Interviewer: The target is the mycothiol-dependent maleylpyruvate isomerase metal-binding domain-containing protein from unclassified Pseudonocardia.

Target sequence: MDGLSLLDAAVELFDNRLSTITASQWTRPTPCEAWTVLDLVEHVVAGHRMAVELLEKGPPASRGEGTTASLREVRRSAQRQRRAFAAAHPASDVDHPAGRITVNEFLVYRAADITVHSWDLARAIELDDQLPEELVEHVLEPYAAWVSTLTVEQMFGPGPSRIPPGTKQNRLLDQLGRRPEPPR

Starting binder, the first baseline: MREMRLKHEGKRYLFEFDPRKDGTVEVYEARVEDDEEVSEEELEKAIAALEWVADAKGLAGDD

Structure prediction before any mutation:
């Protein structure tokens, strides 16, 4: 599966779950401790816009914009993000805040962030939280590895469980600071 | 309050911070190993990297 297909799969996963949200669910808490569903969705939109900014090396997103999330705005911002990735050369560098990476690496990490937040959303609105195996293998795993290079592992992440989580998905989510489920 | 040790552009930082609701962080203290001096620009970039790592780890605060 190529990079744009991975991004498309991550965006589609989020959109499928987003489209089921009812009016009362927007205010539910998420696994991202202080965030409601609305805050989480606004964060995903902000991430799409940040990606366009980094890829196009242009001015930041419009001033005074973008705290309001809607299904239309999620879709529009995702579409702009896809166009920005498609127009960029995969081997070109992105001056990402966490370090210089290639466009292809940034695409994988964006897809991973969207995928993790699709899990957060599913937990918040009580959907099945299973992630597609292609996303777990090809975006979550490399993302967790990359994040680990930016931190000193011994310092403080929650210590690893004394018994590792039983699935690859849950192990990677645990590495990314979530509490998916205890192993049996 | 959270603490994080972060590697950024050849320097190691220890940050004391809280994540904010909007995804930014409030930094109470930043120490650089070996007492190296950092410019304001270098610190600003390291804080931006901290925000990214905190987000990846699902650290989300309230105001």
């Amino acid at each position: 599966m190529d990079g744009l297909s991975l991004l498309d799969a991550a965006v589609e996963l989020f959109d499928n779950r987003l489209s089921t949200i009812t009016a009362s669910q927007w205010t539910r808490p998420t696994p991202c401790e202080a965030w409601t569903v609305l805050d989480l969705v606004e964060h995903v939109v902000a991430g799409h816009r940040m990606a366009v900014e980094l890829l196009e090396k242009g001015p930041p997103a419009s001033r005074g914009e973008g705290t309001t999330a809607s299904l239309r705005e999620v879709r529009r911002s995702a579409q702009r993000q896809r166009r920005a990735f498609a127009a960029a050369h995969p081997a070109s560098d992105v001056d990402h805040p966490a370090g210089r990476i290639t466009v292809n690496e940034f695409l994988v990490y964006r897809a991973a962030d969207i995928t993790v937040h699709s899990w957060d959303l599913a937990r918040a609105i009580e959907l099945d939280d299973q992630l597609p195996e292609e996303l777990v293998e090809h975006v979550l795993e490399p993302y967790a590895a990359w994040v680990s290079t930016l931190t000193v592992e011994q310092m403080f992440g929650p210590g690893p469980s004394r018994i590792p989580p039983g699935t690859k998905q849950n192990r990677l989510l645990d590495q990314l600071g979530r509490r998916p489920e205890p192993p049996r | 309050m959270r603490e994080m040790r972060l590697k950024h552009e050849g320097k190691r930082y220890l940050f004391e911070f809280d994540p904010r609701k909007d995804g930014t962080v409030e930094v109470y203290e930043a120490r650089v190993e070996d007492d190296e001096e950092v410019s304001e620009e270098e610190l600003e970039k390291a804080i931006a990297a901290l925000e990214w790592v905190a987000d990846a780890k699902g650290l989300a605060g309230d105001d």

No binder discussed here has been made or tested; the structures and the effects on binding are all computed predictions.

Interviewer: Rank A48S, A56Q and G61A, made together, against the baseline. Which binds the target more strongly?

Designer: The baseline, by prediction. In it, the binder's Ala48 and Ala56 sit on the helix and Gly61 in the loop after it. Ala56 does the most, packing on the target's Tyr143 and Val147 while its backbone hydrogen-bonds to Arg178. Ala48 only grazes the target's Pro97, and Gly61 its Ala34. The mutant's new residues can't be placed reliably, so their contacts are unknown. Glutamine is larger and more polar than alanine, which may suit that packed spot poorly, but three substitutions came together and none can be blamed alone.

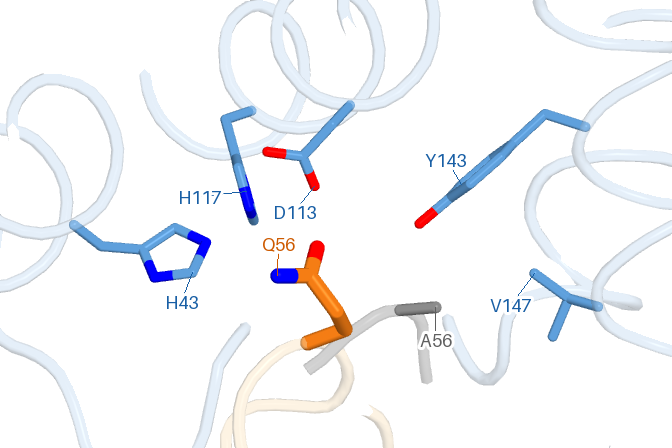
Close-up of A56Q, with the old side chain in gray, the new one in orange and the target's residues, including His43, Tyr143 and Val147, in blue. Here and below, any dashes link polar atoms that lie close in one sampled model; the text goes by what most predictions agree on, which may be fewer bonds.

Interviewer: Say R2V goes into the binder. Gain, loss, or no real change in binding?

Designer: No real change is predicted, so the baseline keeps its arginine. Arg2, on the binder's first strand, forms a salt bridge with the target's Glu33. Valine has no charge to offer and makes no steady contact. A backbone hydrogen bond between the binder's Ala60 and the target's Ala34 also disappears. Since the ranking hardly moves, the salt bridge probably adds little to the predicted binding.

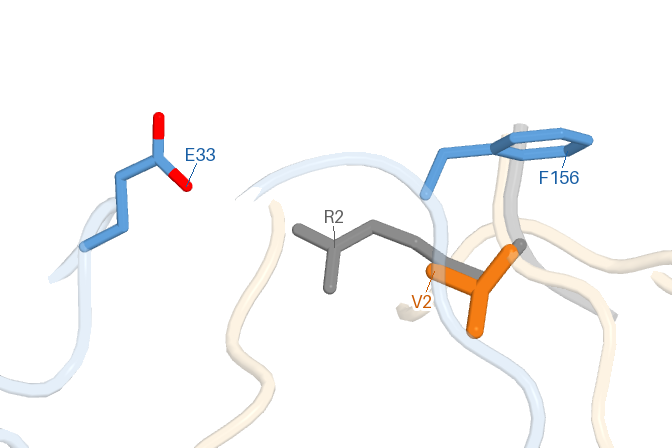
Close-up of R2V, with the target's Glu33 and Phe156.

Interviewer: Would K21Y tighten or loosen the grip on the target?

Designer: Loosen it, according to the prediction. Lys21 sits in a binder loop, where its side chain forms a salt bridge with the target's Asp39 and its backbone hydrogen-bonds to Trp35. The model doesn't settle on a trustworthy position for the tyrosine. The likely problem is charge: tyrosine is normally neutral and can't replace lysine's partnership with an aspartate. The baseline stays as it was.

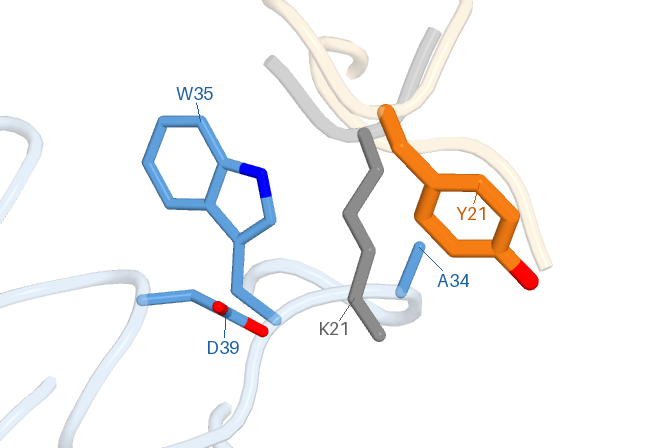
Close-up of K21Y, with the target's Ala34, Trp35 and Asp39.

Interviewer: Should K21F go into an affinity-maturation round instead?

Designer: No; it is also predicted to weaken binding. The same salt bridge to the target's Asp39 and backbone bond to Trp35 are at stake, and again the new residue has no dependable placement. Phenylalanine is uncharged and, unlike tyrosine, has no hydroxyl either. Both aromatic substitutions fit the idea that this spot wants a positive charge. Lys21 remains.

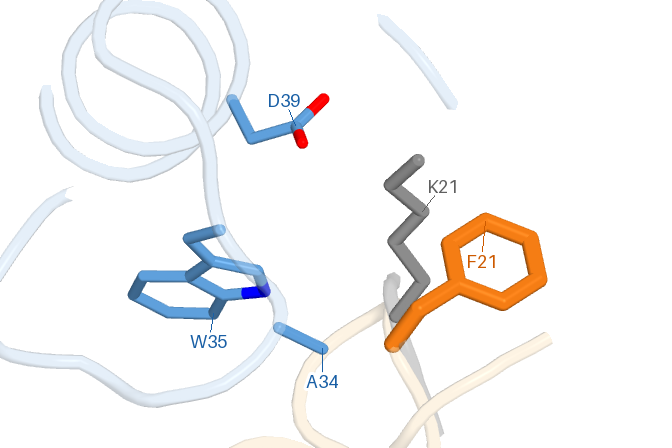
Close-up of K21F, with the target's Ala34, Trp35 and Asp39.

Interviewer: Now the helix. Rank D55V against the baseline: which is the stronger binder?

Designer: The mutant, by a large predicted margin, so D55V joins the baseline. Asp55 hydrogen-bonds to the target's His43 but also lies near Asp113, another negative charge. Val55 gives up the hydrogen bond and packs on the target's Trp35 and His43. Elsewhere, the binder's Gly58 gains a backbone hydrogen bond with Glu33, while Ala49 no longer packs on Ala98. A plausible reason for the gain is that valine removes the like-charge clash and adds a greasy surface beside an aromatic residue.

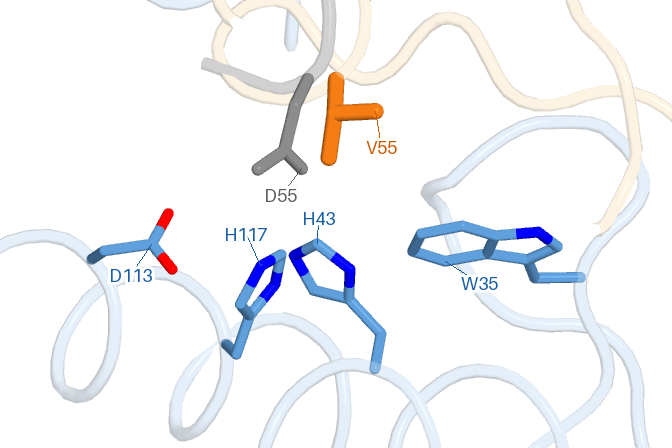
Close-up of D55V, with the target's Trp35, His43, Asp113 and His117.

Interviewer: Suppose K21V, A49K and A60R are added together. Gain, loss, or no real change?

Designer: A large loss is predicted, and the baseline is unchanged. Lys21 has its salt bridge with the target's Asp39 and its backbone bond to Trp35. Ala49, on the helix, lightly meets Pro97 and Ala98. Ala60, in the loop after the helix, packs on Cys32 and Trp35 and makes backbone hydrogen bonds with Glu33 and Ala34. None of the three replacements has a reliable position. Losing the charge at 21 may well contribute, as with the aromatic substitutions there, but this mutant can't separate it from the other two.

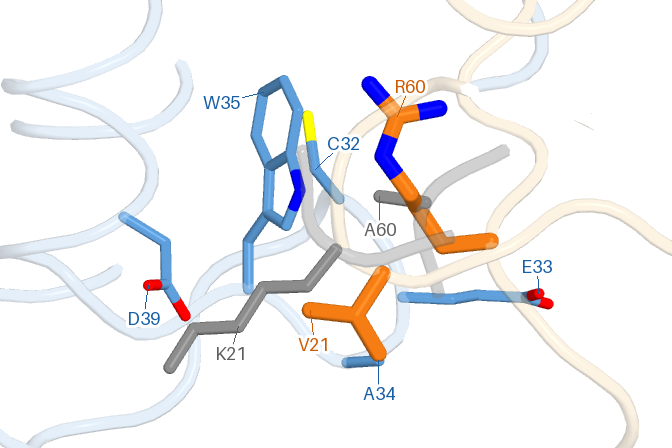
Close-up of K21V and A60R, with the target's Cys32, Glu33, Ala34, Trp35 and Asp39.

Interviewer: Would H8L, R12W and V53F together tighten or loosen the grip?

Designer: Loosen it, the model predicts, so none is kept. Yet the contacts grow. On the first strand, His8 brushes the target's Pro97 and Ala98, while Leu8 packs on Ala98. On the second, Arg12 lightly meets Val152, while Trp12 packs on Leu150. On the helix, Val53 packs on Leu150, while Phe53 reaches Ala98, Val147, Leu150 and Thr151. The binder's Lys57 even gains a hydrogen bond to Thr151. The contacts don't explain the loss, and no single substitution can be held responsible.

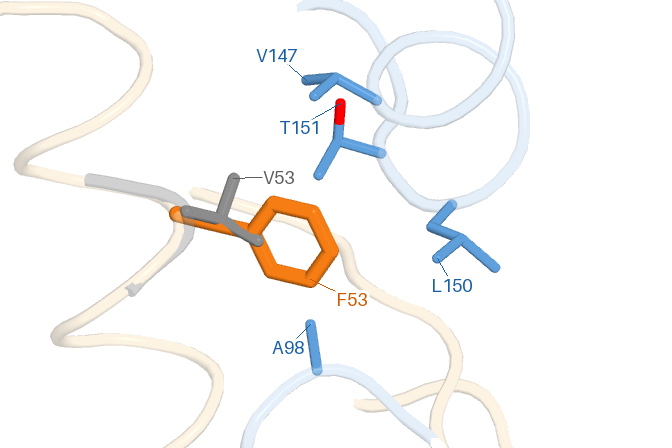
Close-up of V53F, with the target's Ala98, Val147, Leu150 and Thr151.

Interviewer: Should K7R, A48K and W52F go into the maturation round as a set?

Designer: Yes; the set is predicted to improve binding, and all three enter the baseline. Residue 7, on the first strand, keeps its backbone pairing with the target's Leu150 and its packing on Val152. Residue 48 still only skims Pro97. On the helix, Trp52 hydrogen-bonds to His96 and packs on His96, Ala98, Tyr143, Trp146 and Val147. Phe52 loses that bond and the Val147 contact but keeps the other packing and adds Leu150. The binder's Arg5 also gains a salt bridge with Glu153. Phenylalanine probably suits this largely aromatic patch because it is aromatic too, though the gain belongs to the set.

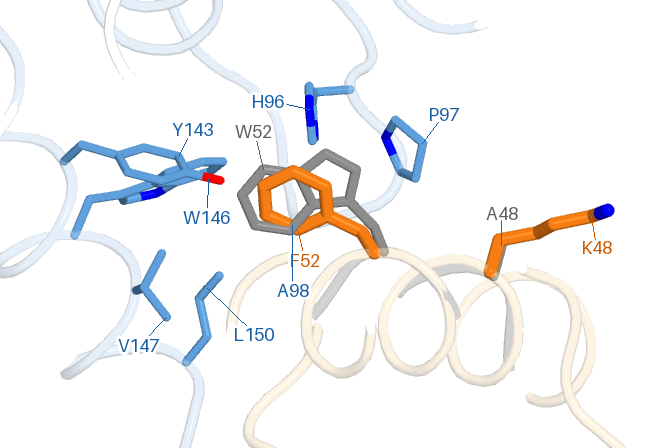
Close-up of A48K and W52F, with the target's His96, Pro97, Ala98, Tyr143, Trp146, Val147 and Leu150.

Interviewer: Rank V53A against this baseline. Which binds more strongly?

Designer: Neither; the two are predicted to be about equal, and valine stays. Val53 packs on the target's Leu150, whereas the smaller Ala53 only touches Thr151. Meanwhile the binder's Leu6 packs on Leu150, Ala56 on Val147 and Lys57 on Thr151. Those neighbors may make up for the lost bulk.

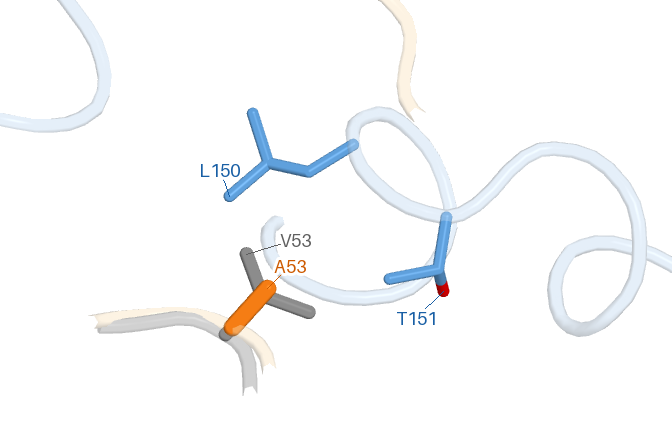
Close-up of V53A, with the target's Leu150 and Thr151.

Interviewer: Say L6Y, R7M and K57R are combined. Gain, loss, or no real change?

Designer: A large predicted loss; the baseline stands. On the first strand, Leu6 lightly touches the target's Leu150 and Val152, while Tyr6 packs on Leu150 and Thr151. Beside it, Met7 still packs on Val152 but lacks Arg7's backbone hydrogen bond with Leu150. At the end of the helix, Arg57 keeps most of Lys57's light contacts, including Val147, Gln175 and Leu176, but drops Thr151 and Gln154. The binder's Ala56 gains packing on Val147. The missing backbone bond may matter, though the three effects can't be untangled.

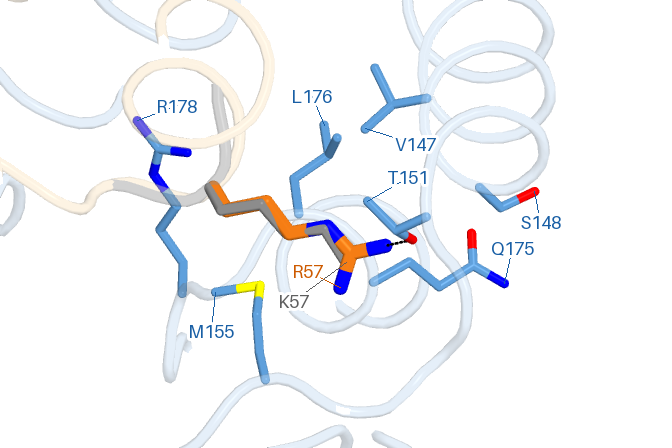
Close-up of K57R, with target residues including Val147, Thr151, Gln175, Leu176 and Arg178.

Interviewer: Would L6F, on its own, tighten or loosen the grip?

Designer: Loosen it, by prediction, so Leu6 stays. Phe6 packs on the target's Leu150, where leucine makes only light contact with Leu150 and Val152. The binder's Ala49 also gains packing on Ala98. On contacts alone this looks like an improvement, so they don't account for the result. Perhaps the larger ring costs something that a contact list doesn't show.

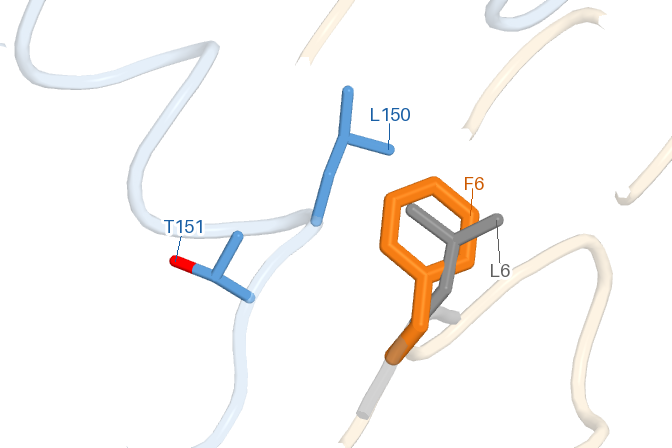
Close-up of L6F, with the target's Leu150 and Thr151.

Interviewer: Should A56F be taken into the maturation round?

Designer: No; it is predicted to undermine binding badly. In the current baseline, Ala56's steady contact is its backbone hydrogen bond to the target's Arg178. The phenylalanine has no reliable placement, so the fate of that bond is unclear. The ring may simply be too bulky for this part of the helix. Alanine remains.

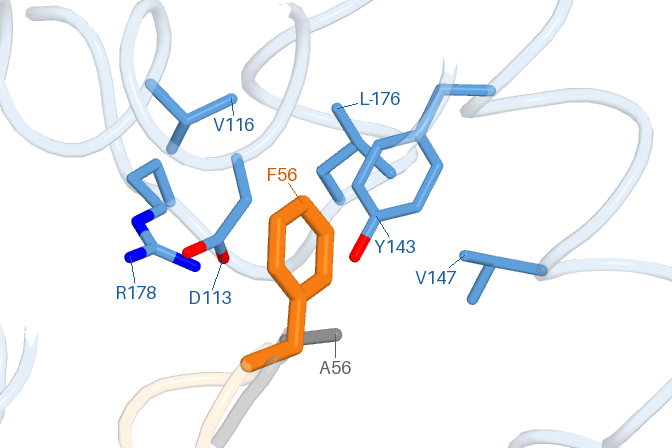
Close-up of A56F, with target residues including Asp113, Tyr143, Val147, Leu176 and Arg178.

Interviewer: Then go smaller. Rank A56G against the baseline: which is stronger?

Designer: The baseline, and by a wide predicted margin. Gly56 keeps the backbone hydrogen bond to the target's Arg178. The binder's Leu6 gains packing on Leu150 and Ala49 on Ala98, while Met4 loses its packing on Thr151. These contacts don't explain so large a loss. One possibility is that glycine, with no side chain, makes the helix more flexible.

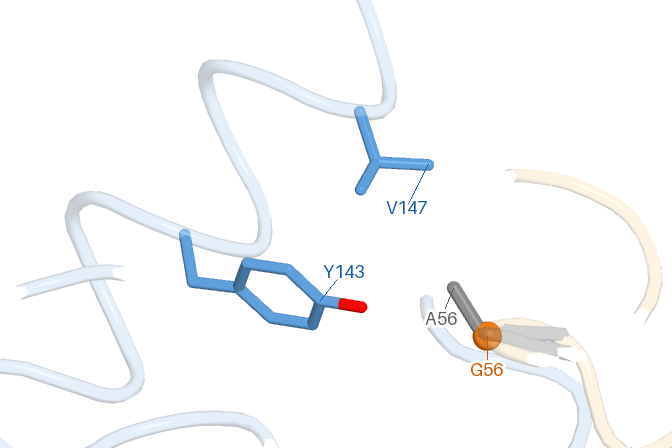
Close-up of A56G, with the target's Tyr143 and Val147.

Interviewer: Say H8F, A56T and A60V go in together. Gain, loss, or no real change?

Designer: A gain is predicted, and all three join the baseline. On the first strand, Phe8 packs on the target's Ala98, as His8 does. On the helix, Thr56 keeps the backbone bond to Arg178, adds a hydrogen bond to Tyr143, and packs on Tyr143 and Val147. In the loop, Val60 packs on Cys32, Glu33 and Trp35 and keeps the backbone bond with Ala34, but loses the one to Glu33. Elsewhere, the binder's Leu6 packs on Leu150, and Arg7's side chain hydrogen-bonds to the backbone of Thr149. Against that, Arg5 loses its salt bridge with Glu153, and Val55 its packing on His43. Threonine, small but able to hydrogen-bond, may help at 56, though the credit is shared.

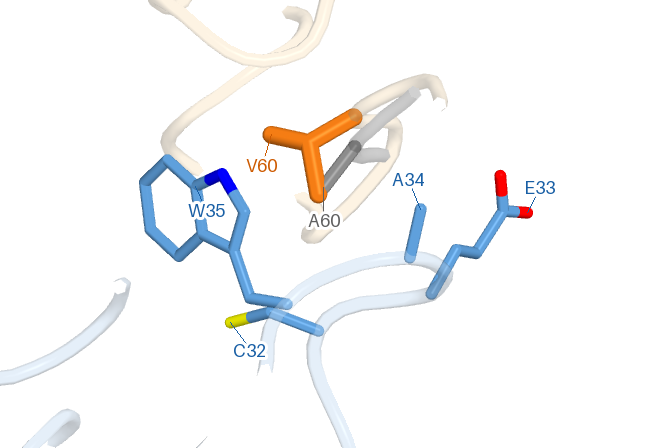
Close-up of A60V, with the target's Cys32, Glu33, Ala34 and Trp35.

Interviewer: Would A49R, V53T and V60I tighten or loosen the grip?

Designer: Loosen it, by a lot, the model predicts. The baseline doesn't change. On the helix, Arg49 hydrogen-bonds to the backbone of the target's Ala98 and packs on Ala98 and Leu150, where Ala49 only brushes Pro97 and Ala98. Thr53 merely touches Leu150 and Thr151, while Val53 packs on Leu150. In the loop, Ile60 still packs on Cys32 and Trp35, swaps Glu33 for Ala34, and adds a backbone bond to Glu33. But three binder residues lose packing: Leu6 on Leu150, Phe8 on Ala98 and Phe52 on Tyr143. That lost hydrophobic contact may explain part of the drop; which substitution causes it is unknown.

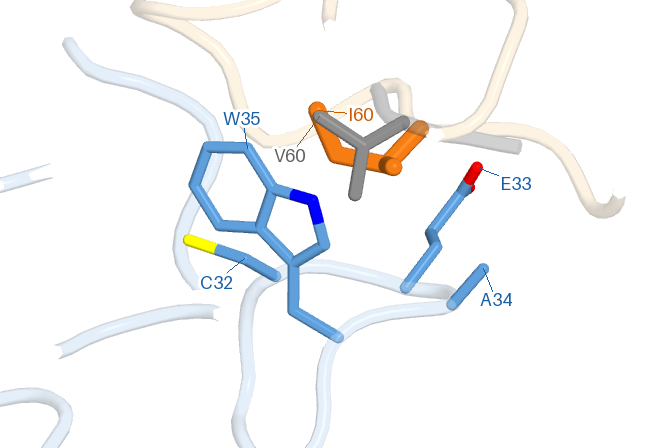
Close-up of V60I, with the target's Cys32, Glu33, Ala34 and Trp35.

Interviewer: Should D35N, in a binder loop, go into the maturation round?

Designer: It's optional; binding is predicted to be about the same, and the baseline keeps Asp35. Neither aspartate nor asparagine makes steady contact with the target. The hydrogen bond from the binder's Arg7 to the backbone of Thr149 is absent in this mutant. A residue this far from the interface probably has little direct influence.

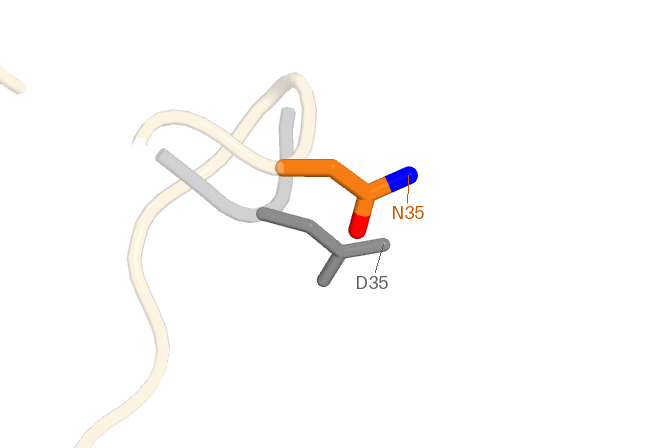
Close-up of D35N, with no target residue close enough to be drawn.

Interviewer: Rank E40P, on the binder's helix, against the baseline. Which binds more strongly?

Designer: Neither, by prediction; they look equivalent, and glutamate stays. Residue 40 makes no steady contact with the target before or after. Again the bond from Arg7 to the backbone of Thr149 goes missing, with no real shift in ranking. Proline often disrupts helices, but this position is near the helix's start, where it is usually easier to accommodate.

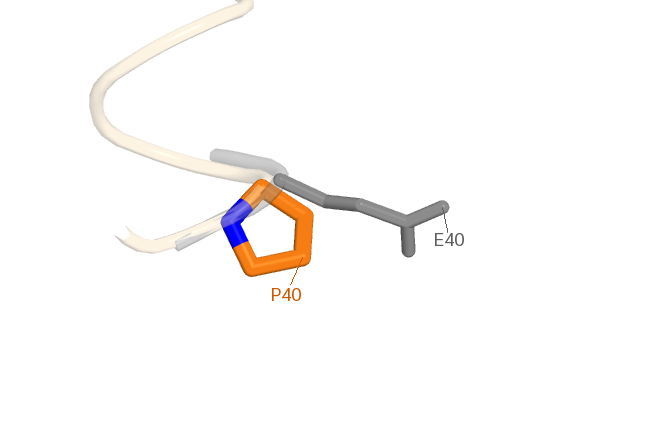
Close-up of E40P, with no target residue close enough to be drawn.

Interviewer: Say R7Q, T56W and G58D are made together. Gain, loss, or no real change?

Designer: A large loss is predicted, and nothing is carried forward. Arg7 hydrogen-bonds through its side chain to the backbone of the target's Thr149 and Thr151, pairs by backbone with Leu150, and packs on Val152. Thr56 hydrogen-bonds to Tyr143, packs on Tyr143 and Val147, and has its backbone bond to Arg178. Gly58, just after the helix, makes a backbone bond with Glu33. None of the new residues can be placed with confidence. Tryptophan's bulk at 56 and an aspartate near Glu33 are both plausible problems, but the mutant doesn't separate them.

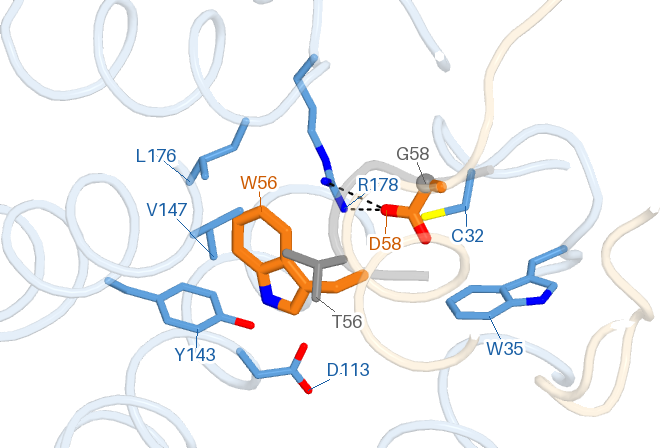
Close-up of T56W and G58D, with target residues including Cys32, Trp35, Tyr143, Val147 and Arg178.

Interviewer: Which design stands as the overall best?

Designer: The baseline that emerged from H8F, A56T and A60V. It also carries D55V, K7R, A48K and W52F, and is predicted to bind far more strongly than the starting binder.

Final sequence: MREMRLRFEGKRYLFEFDPRKDGTVEVYEARVEDDEEVSEEELEKAIKALEFVAVTKGLVGDD

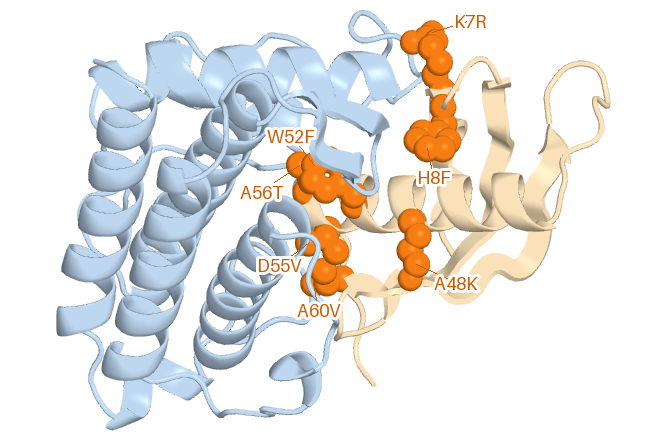
The whole final complex, with the target in pale blue, the binder in pale orange and the side chains that differ from the start as orange spheres.

Interviewer: So what does this target want from a binder?

Designer: The predictions favor keeping lysine at 21, facing the target's Asp39: both single aromatic replacements lose ground. At 55 they favor valine over aspartate, beside Trp35 and His43 and away from the negative charge of Asp113. That is the clearest single gain.

Position 56 wants a small side chain. Glycine and phenylalanine each fare far worse than alanine, and the mutants carrying glutamine or tryptophan also lose. Threonine sits in a winning set, so its own share is unproven. Phenylalanine at 52, valine at 60 and arginine at 7 likewise come from winning sets. They suit, respectively, the patch around His96, Tyr143 and Trp146, the pocket of Cys32 and Trp35, and the strand pairing at Leu150.

Leucine is favored over phenylalanine at 6, even though the ring adds contact. Position 53 tolerates alanine, and Arg2's salt bridge to Glu33 looks dispensable. What to avoid, then, is losing the charge at 21, putting a negative charge near Asp113, or forcing bulk in at 56. Extra contacts alone are a poor guide: several mutants here gain them and are still predicted to bind less well.